The target is an E3 ubiquitin-protein ligase: MQIKPVCPICGEVYGTMWGAQPEGTMEWKVDPHLPLPGYERHGTIVVMYDFPDGIQTSNHPNPGRRYYGCHRRAYLPNTAEGMEVCRLLHKAFQTKLLFTVGQSVTTGMDNCVIWNDIHHKTNTHGGPTNHGYPDPDYLRRVKEELAVKGITTL

The starting antibody Fv, numbered sequentially along each chain: VH: EVQLVESGGGLVQPGGSLRLSCAASGFYLVVYDIHWVRQAPGKGLEWVASIDPFDDKTSYADSVKGRFTISADTSKNTAYLQMNSLRAEDTAVYYCARDGDPDEDDNPNYKTLAYWGQGTLVTVSS VL: DIQMTQSPSSLSASVGDRVTITCRASQSDRIVVAWYQQKPGKAPKLLIYSDKKLYSGVPSRFSGSRSGTDFTLTISSLQPEDFATYYCQQGLIPLTFGQGTKVEIK

Modelled complex:
């Protein structure tokens, strides 16, 4: 059972928030030669998430049933702020906040590892409507999303 | 503006070797999976191999395992298919293809071939 | 490997006809299907992905659906440019295609 450490009046997080993310791995590598629109003189931090298939727990919609894993990739500019966001995402990953088990909106399939509510850039291009760059406010927005979950610097 | 151009096809004897190239433009190869799909004359489509150029993970159809090698050179934005020990049944038009861009909740384990080259013909004949 | 059994292998139809092509998958879960159109001497073109999503630039007369292991491509009113061969494809590695359906002028 997960208890949310959120003040019901002001909404501030006063403890560690835990999500329903299944077991998986998060890795990242820098590609110094992959430019992102809006950051063309910088390389890219490529973030890789890997979730094997597994069994749902009491925190998931269908406990005891299988869930289907995934491999996901996301992109951040290789700047000081981009690396800061990468570290915040790592903290959120460790507290199980980035993914959950649910129904894929794209395919309609149940029992899938899907994104939770922290937005990632899954394309290098196409701007905000295509989950890509350029998007000059993205790093600020994702830090605000993470802060709502109690994930901040320090 | 996304383009894939295959080259390197031709006539080869059984047991011979051939290397196909897939030159990509309009996108960075390192970002997307690249696939080889073949089509024998008058026949349907058959998947051959796939590569993730970022980490060089590869997969092969059983019909080509041990004989074919897919690779990528991200500095040249080009993928390759090395075909060894060729057989008559390898005669086909060979296409390279790229995945489409994912939707927001798209599960990337499922491969959809949104972009295709024009193909290059490989003929294996005595 | 997941087998995709496509039917019919060919059909004859007139402009304006409703055309239905079916693929059956050999397993009931984890299957997501794409549909492709191929004209002679050309590479395949993506029509439908994720069972029923219309790819960009594809006319709305094309639609996809699924029921269990059965996947269907429908052309609601056949046009002259739709005479081609159609393939289904399931999206898990190792990728597999149906055998194809040739749509011909009656």
């Amino acid at each position: 059972m997960q208890i949310k450490p959120v003040c019901p009046i002001c909404g501030e997080v006063y403890g560690t928030m835990w999500g329903a993310q299944p077991e998986g791995t998060m890795e990242w590598k820098v590609d110094p030669h992959l430019p992102l629109p809006g950051y063309e003189r910088h390389g890219t931090i490529v973030v890789m998430y890997d979730f094997p298939d597994g069994i749902q727990t009491s925190n998931h919609p269908n406990p005891g049933r299988r869930y289907y894993g995934c491999h996901r990739r996301a992109y951040l500019p290789n700047t000081a702020e981009g690396m800061e966001v990468c570290r915040l995402l790592h903290k959120a990953f460790q507290t199980k906040l980035l993914f959950t088990v649910g129904q894929s909106v794209t395919t309609g399939m149940d029992n899938c590892v899907i994104w939770n509510d922290i937005h990632h850039k899954t394309n290098t291009h196409g701007g905000p409507t295509n989950h890509g760059y350029p998007d000059p406010d993205y790093l600020r927005r994702v830090k605000e999303e993470l802060a709502v979950k109690g994930i901040t610097t320090l | 503006e996304v383009q894939l151009v295959e080259s390197g096809g031709g006539l080869v004897q059984p047991g011979g070797s051939l290397r196909l190239s897939c030159a990509a433009s309009g996108f960075y190869l390192v970002v997307y999976d690249i696939h080889w799909v073949r089509q024998a004359p008058g026949k349907g489509l058959e998947w051959v191999a796939s590569i993730d150029p970022f980490d060089d993970k590869t997969s092969y159809a059983d019909s080509v395992k041990g004989r074919f090698t897919i690779s990528a050179d991200t500095s040249k934005n080009t993928a390759y298919l090395q075909m060894n020990s060729l057989r008559a049944e390898d005669t086909a038009v060979y296409y390279c293809a790229r995945d489409g861009d994912p939707d927001e909740d798209d599960n990337p384990n499922y491969k959809t071939l949104a972009y295709w080259g024009q193909g290059t013909l490989v003929t294996v004949s005595s | 490997d997941i087998q995709m059994t496509q039917s019919p292998s060919s059909l004859s139809a007139s402009v304006g006809d409703r055309v239905t092509i079916t693929c059956r998958a050999s397993q009931s879960d984890r299957i997501v299907v794409a549909w492709y159109q191929q004209k002679p001497g050309k590479a395949p073109k993506l029509l439908i992905y994720s069972d029923k999503k219309l790819y960009s630039g594809v006319p709305s007369r094309f639609s996809g659906s699924r029921s269990g292991t059965d996947f269907t491509l429908t052309i609601s009113s056949l046009q002259p440019e739709d005479f081609a061969t159609y393939y289904c494809q399931q999206g898990l590695i190792p990728l597999t295609f149906g055998q194809g359906t040739k749509v011909e002028i009656k």

Every structure and binding outcome here comes from a computer prediction, not a measurement.

## Mutant 1

We begin with heavy Phe54 to Tyr in CDR-H2, plus Asp105 to Phe and Asn109 to Glu in CDR-H3. Phe54 rests on target Lys29, Val46 and Met48, Asp105 meets target Val105, and Asn109 hydrogen-bonds to the target backbone at Gly69 and His71.

Computed binding goes down sharply. The model finds no reliable pose, so we cannot assign blame.

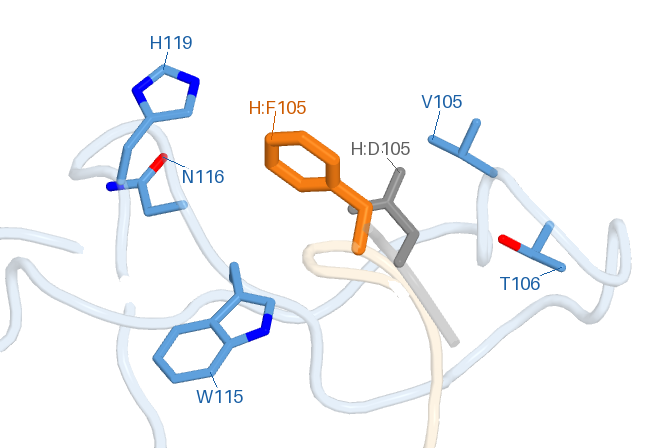
Heavy Asp105 to Phe near target Val105 and Trp115, with the old side chain gray, the new orange and the target blue. Throughout, dashed lines are the polar contacts of just the one model drawn; the description keeps to bonds found in a majority of the models.

## Mutant 2

Next is heavy Glu104 to Met, in CDR-H3, where the glutamate lies against target His131.

Predicted binding hardly moves. Methionine only grazes target Thr106, and heavy Asp101 loses its hydrogen bond to target His125. The charge at 104 seems dispensable here.

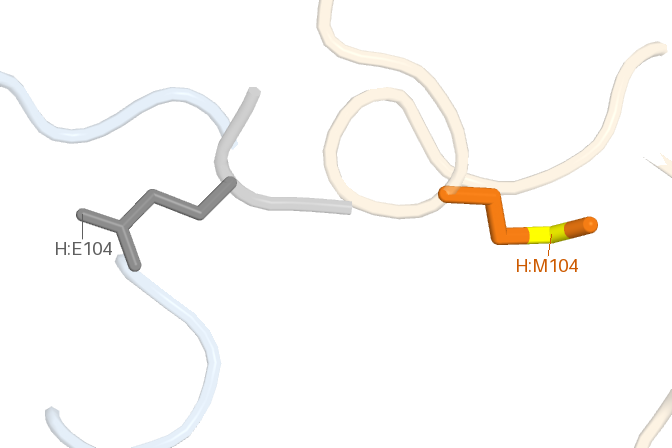
Heavy Glu104 to Met, the old binder overlaid on the new pose, with no target residue close enough to draw.

## Mutant 3

Heavy Tyr28 to Met replaces a CDR-H1 ring lying on target Leu34 and Pro35. Heavy Pro102 to Tyr changes a CDR-H3 residue that brushes target Thr122 and Asn123.

The pair is predicted to impair binding severely, leaving no dependable pose. Lost ring packing or crowding at 102 could be responsible.

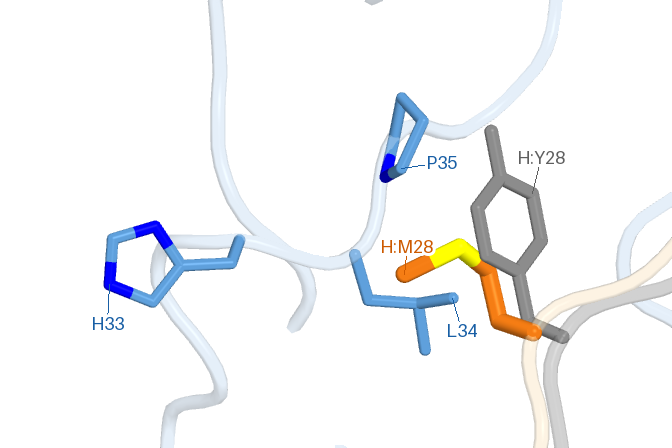
Heavy Tyr28 to Met beside target Leu34 and Pro35.

## Mutant 4

Now we combine heavy Tyr32 to Leu and Asn109 to Lys. Tyr32, in CDR-H1, skims target His125, while Asn109 holds the target backbone around Cys70.

This mutant comes out far behind in the prediction, with its placement uncertain. A long, charged residue may fit poorly at 109, though neither edit is isolated.

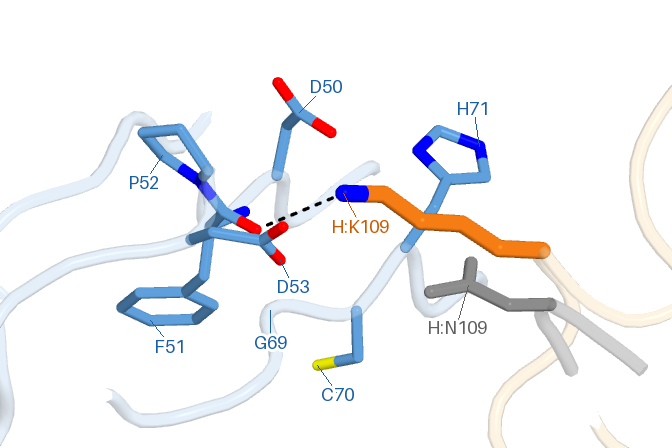
Heavy Asn109 to Lys near target Gly69, Cys70 and His71.

## Mutant 5

Heavy Val31 to Ile enlarges a CDR-H1 residue nestled against target Leu34 and Thr124. With it comes heavy Pro102 to Leu, beside target Thr122.

The result is predicted to bind much more weakly. Both edits add bulk, but without a trustworthy pose, crowding remains a guess.

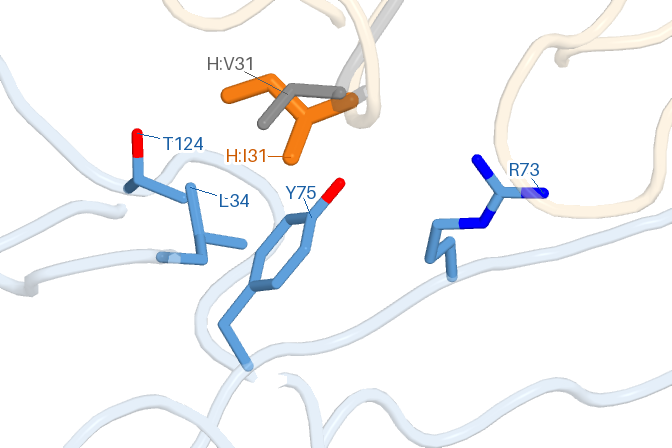
Heavy Val31 to Ile near target Leu34 and Thr124.

## Mutant 6

Here we have heavy Asp106 to Glu in CDR-H3 and light Asp29 to Leu in CDR-L1. Asp106 hydrogen-bonds through its backbone to target Arg72 and Thr106, and Asp29 bonds to target Tyr68.

The mutant underperforms badly in silico. Glu106 keeps Arg72 but loses Thr106, and leucine, whose side chain cannot hydrogen-bond, scarcely reaches Tyr68. Either loss could matter.

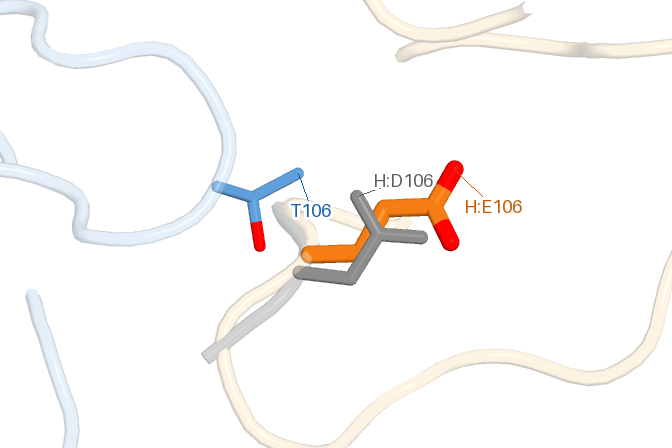
Heavy Asp106 to Glu beside target Thr106.

## Mutant 7

Heavy Tyr32 to Lys changes only the ring that skims target His125.

Computed binding goes down. Lysine brushes target Asn123, and despite new contacts elsewhere, heavy Asp101 loses its bond to His125. The tyrosine may help position neighboring residues.

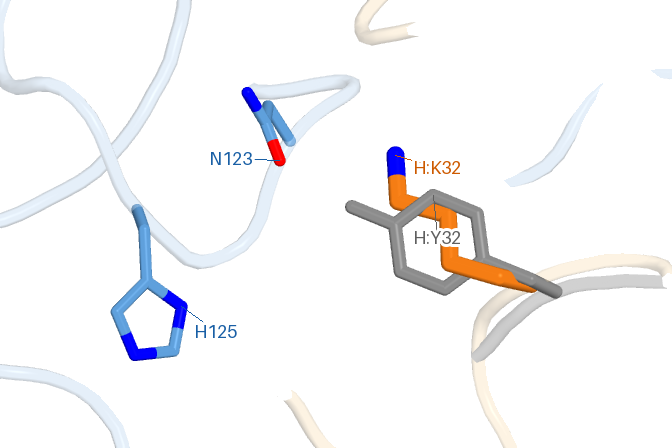
Heavy Tyr32 to Lys near target Asn123 and His125.

## Mutant 8

Heavy Asp55 to Glu lengthens a CDR-H2 residue that has no stable contact with the target.

The edit is predicted to improve binding. Glutamate packs against target Met48, hydrogen-bonds to His71 and forms a salt bridge with Arg73. Its extra methylene probably brings these strand residues within reach. This becomes the current lead.

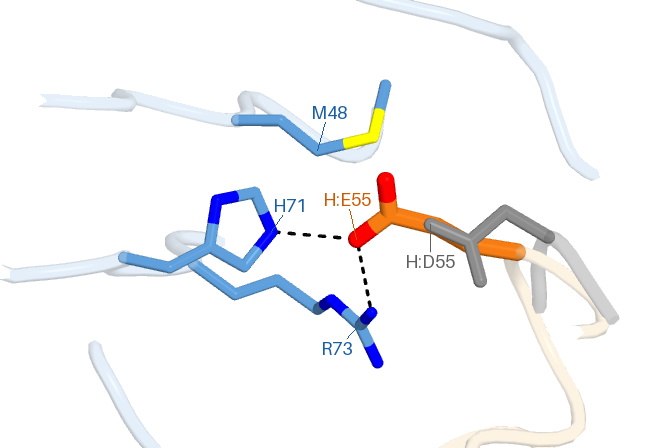
Heavy Asp55 to Glu with target Met48, His71 and Arg73.

## Mutant 9

Keeping Glu55, we add heavy Pro102 to Ser and Asp106 to Gly. The proline just brushes target Thr122, and the aspartate engages target Arg72 and Thr106.

This pair comes out ahead in the prediction. Ser102 settles against Thr122 and bonds through its backbone to target Asn123. Gly106 keeps only Arg72, while heavy Asp101 gains target Asn123 and Asn130. Replacing proline frees a backbone NH, and glycine adds flexibility, so either may help the loop settle. Both enter the current lead.

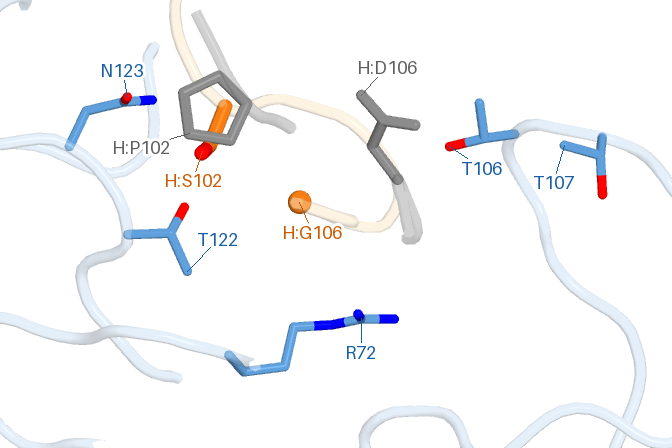
Heavy Asp106 to Gly and Pro102 to Ser, with target Arg72, Thr106, Thr122 and Asn123.

## Mutant 10

The edits are heavy Phe54 to Leu, heavy Asn109 to Ser and, in CDR-L2, light Ser50 to Thr. Phe54 covers target Lys29, Val46, Met48 and Arg73. Asn109 now only grazes target Gly69 through His71, as Ser50 does target Thr106.

Computed binding is essentially level, and the current lead stays. Leu54 loses Met48 but bonds through its backbone to Lys29, Ser109 remains peripheral, and Thr50 meets target Thr106 and Thr107. Gains and losses may cancel.

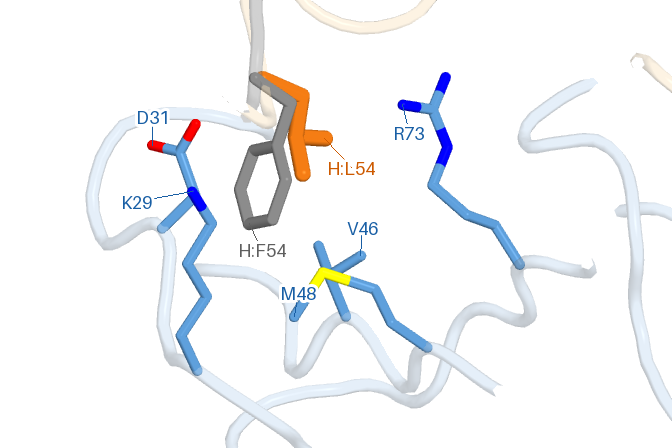
Heavy Phe54 to Leu among target Lys29, Val46, Met48 and Arg73.

## Mutant 11

Within heavy CDR-H3, we change Asp101 to Trp, Gly106 to Tyr and Pro108 to Asp. Asp101 contacts target Asn123 and Asn130, Gly106 bonds to target Arg72, and Pro108 leans on target His71 and Arg72.

The combination is predicted to bind more weakly. Tyr106 keeps its backbone bond and Asp108 gains one to His71, but Trp101 merely lies against Asn130. Losing the hydrogen bond there may contribute.

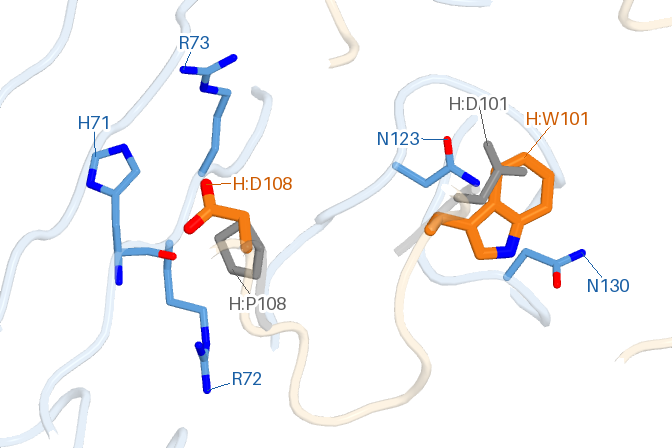
Heavy Pro108 to Asp and Asp101 to Trp, with target His71, Arg72 and Asn130.

## Mutant 12

Heavy Asn107 to Asp and Asn109 to Arg alter CDR-H3 residues in faint contact with target Arg72 and Gly69 through His71, respectively.

The mutant underperforms in silico. Asp107 stays peripheral and Arg109 bonds to the Gly69 backbone, but heavy Glu55 loses its bond to His71. A long side chain at 109 may disturb the fit along this strand.

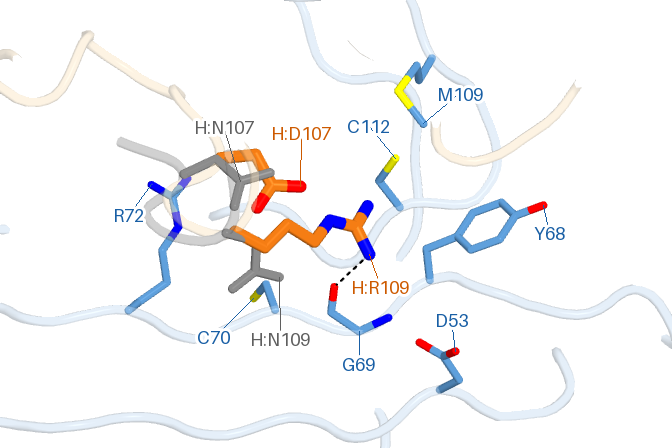
Heavy Asn109 to Arg and Asn107 to Asp near target Gly69, Cys70 and Arg72.

## Mutant 13

Now take heavy Glu55 to Thr, Asn107 to Asp and Pro108 to Thr. Glu55 engages target Met48, His71 and Arg73, Asn107 brushes target Arg72, and Pro108 rests on His71 and Arg72.

Computed binding goes up, and all these edits join the current lead. Thr55 gives up the salt bridge and Asp107 touches little, but Thr108 hydrogen-bonds to the His71 backbone through both backbone and side chain. Heavy Asp103, Glu104 and Asp105 also gain contacts. A better-seated loop may outweigh the losses, though no single edit can take credit.

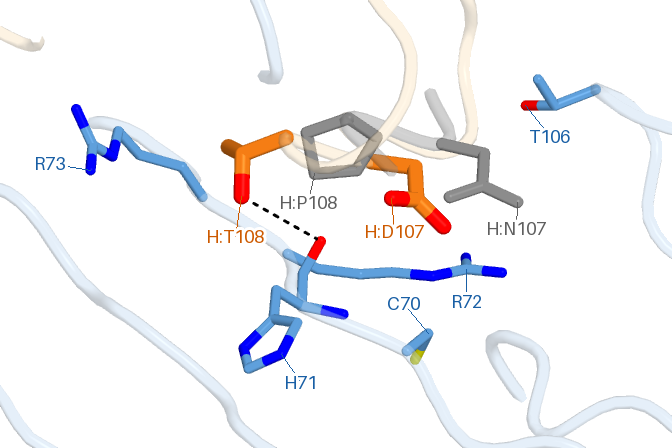
Heavy Pro108 to Thr and Asn107 to Asp beside target His71 and Arg72.

## Mutant 14

We try heavy Asp101 to Thr, Ser102 to Val and Asp107 to Asn. Asp101 bonds to target His125 and Asn130, Ser102 bonds to target Thr122 and Asn123, and Asp107 hovers near target Arg72.

The set is predicted to impair binding heavily. Thr101 disengages and Val102 only packs against Asn123. Asn107 bonds to Arg72, but heavy Asp105 loses its salt bridge there. Dismantling this polar network is the likely cost.

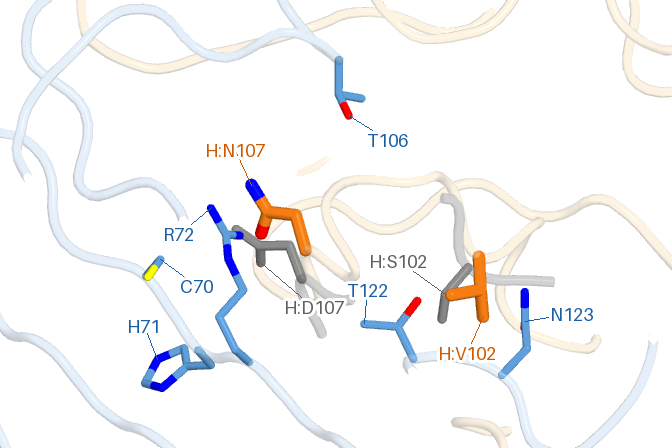
Heavy Ser102 to Val and Asp107 to Asn, with target Arg72, Thr122 and Asn123.

## Mutant 15

Heavy Tyr32 to Val, Asp52 to Glu and Ser102 to Gly span the heavy CDRs. Tyr32 skims target His125, Asp52 forms a salt bridge with target Arg73, and Ser102 holds target Thr122 and Asn123.

This mutant comes out well behind in the prediction. Val32 grazes Arg73 and Glu52 keeps the bridge, but Gly102 loses Thr122, and packing thins elsewhere. The missing serine hydroxyl may be part of the reason.

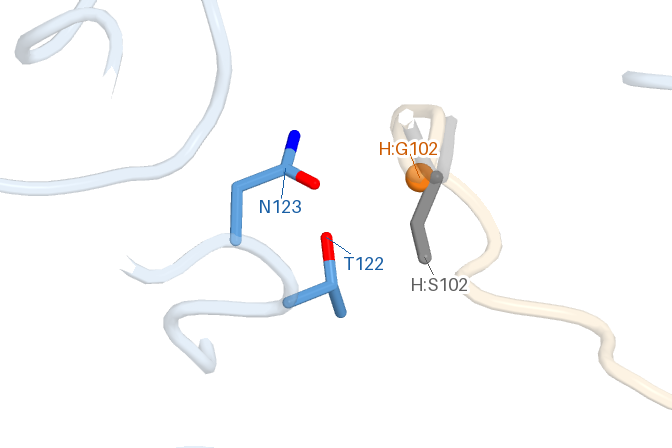
Heavy Ser102 to Gly beside target Thr122 and Asn123.

## Mutant 16

Heavy Asp101 to Phe replaces the carboxylate that bonds to target His125 and Asn130.

It is predicted to bind more weakly. The ring lies against target Asn123 and His125 without those bonds, and heavy Ser102 loses its bond to the target's Thr122 backbone. Packing apparently cannot replace polar pairing here.

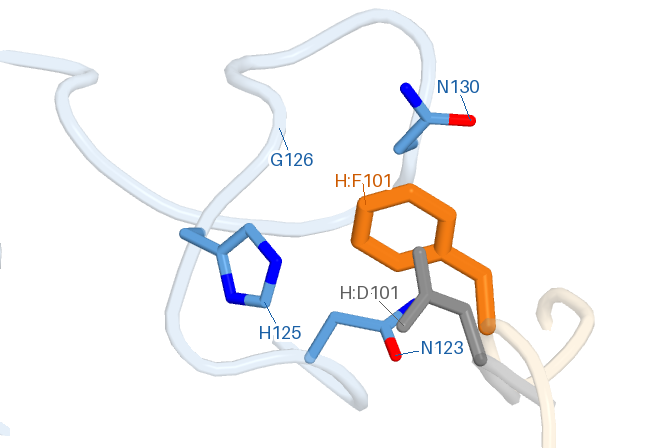
Heavy Asp101 to Phe among target Asn123, His125 and Asn130.

## What the target wants

The overall best is mutant 13, predicted to bind far more tightly than the start. It carries heavy Asp55 to Thr, Pro102 to Ser, Asp106 to Gly, Asn107 to Asp and Pro108 to Thr.

Its sequence is: VH: EVQLVESGGGLVQPGGSLRLSCAASGFYLVVYDIHWVRQAPGKGLEWVASIDPFTDKTSYADSVKGRFTISADTSKNTAYLQMNSLRAEDTAVYYCARDGDSDEDGDTNYKTLAYWGQGTLVTVSS VL: DIQMTQSPSSLSASVGDRVTITCRASQSDRIVVAWYQQKPGKAPKLLIYSDKKLYSGVPSRFSGSRSGTDFTLTISSLQPEDFATYYCQQGLIPLTFGQGTKVEIK

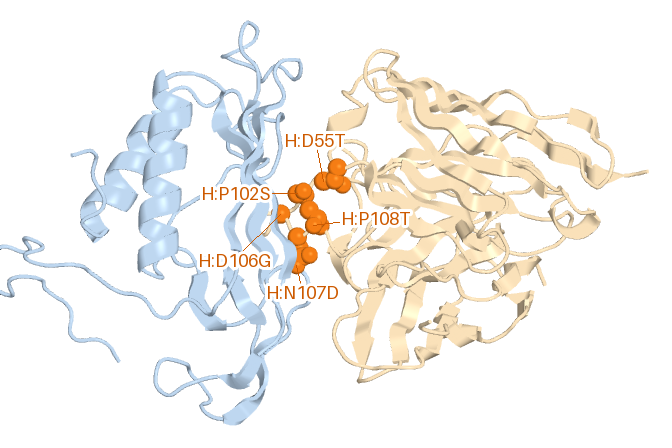
The final complex, target pale blue and binder pale orange, with changed side chains as orange spheres.

The predictions favor a heavy CDR-H3 rich in small, polar residues. Asp101 and Ser102 hydrogen-bond to the target loop spanning Thr122 to Asn130, and Asp105 pairs with target Arg72. Flexible Gly106 and Thr108 bond to the target backbone at Arg73 and His71.

Around that loop, the favored design keeps hydrophobic packing from heavy Tyr28, Val30 and Val31 on target Leu34, and from heavy Phe54 on target Val46 and Met48. Heavy Asp52 and light Arg30 complement target Arg73 and Asp53, while light Asp29 meets target Tyr68. Heavy 55 appears more adaptable.

The predictions argue against replacing heavy Tyr32 or Asp101, each costly even alone. Less certainly, since these edits came in combinations, they disfavor hydrophobic residues or glycine at heavy 102, large side chains at heavy 106, and long, charged ones at heavy 109.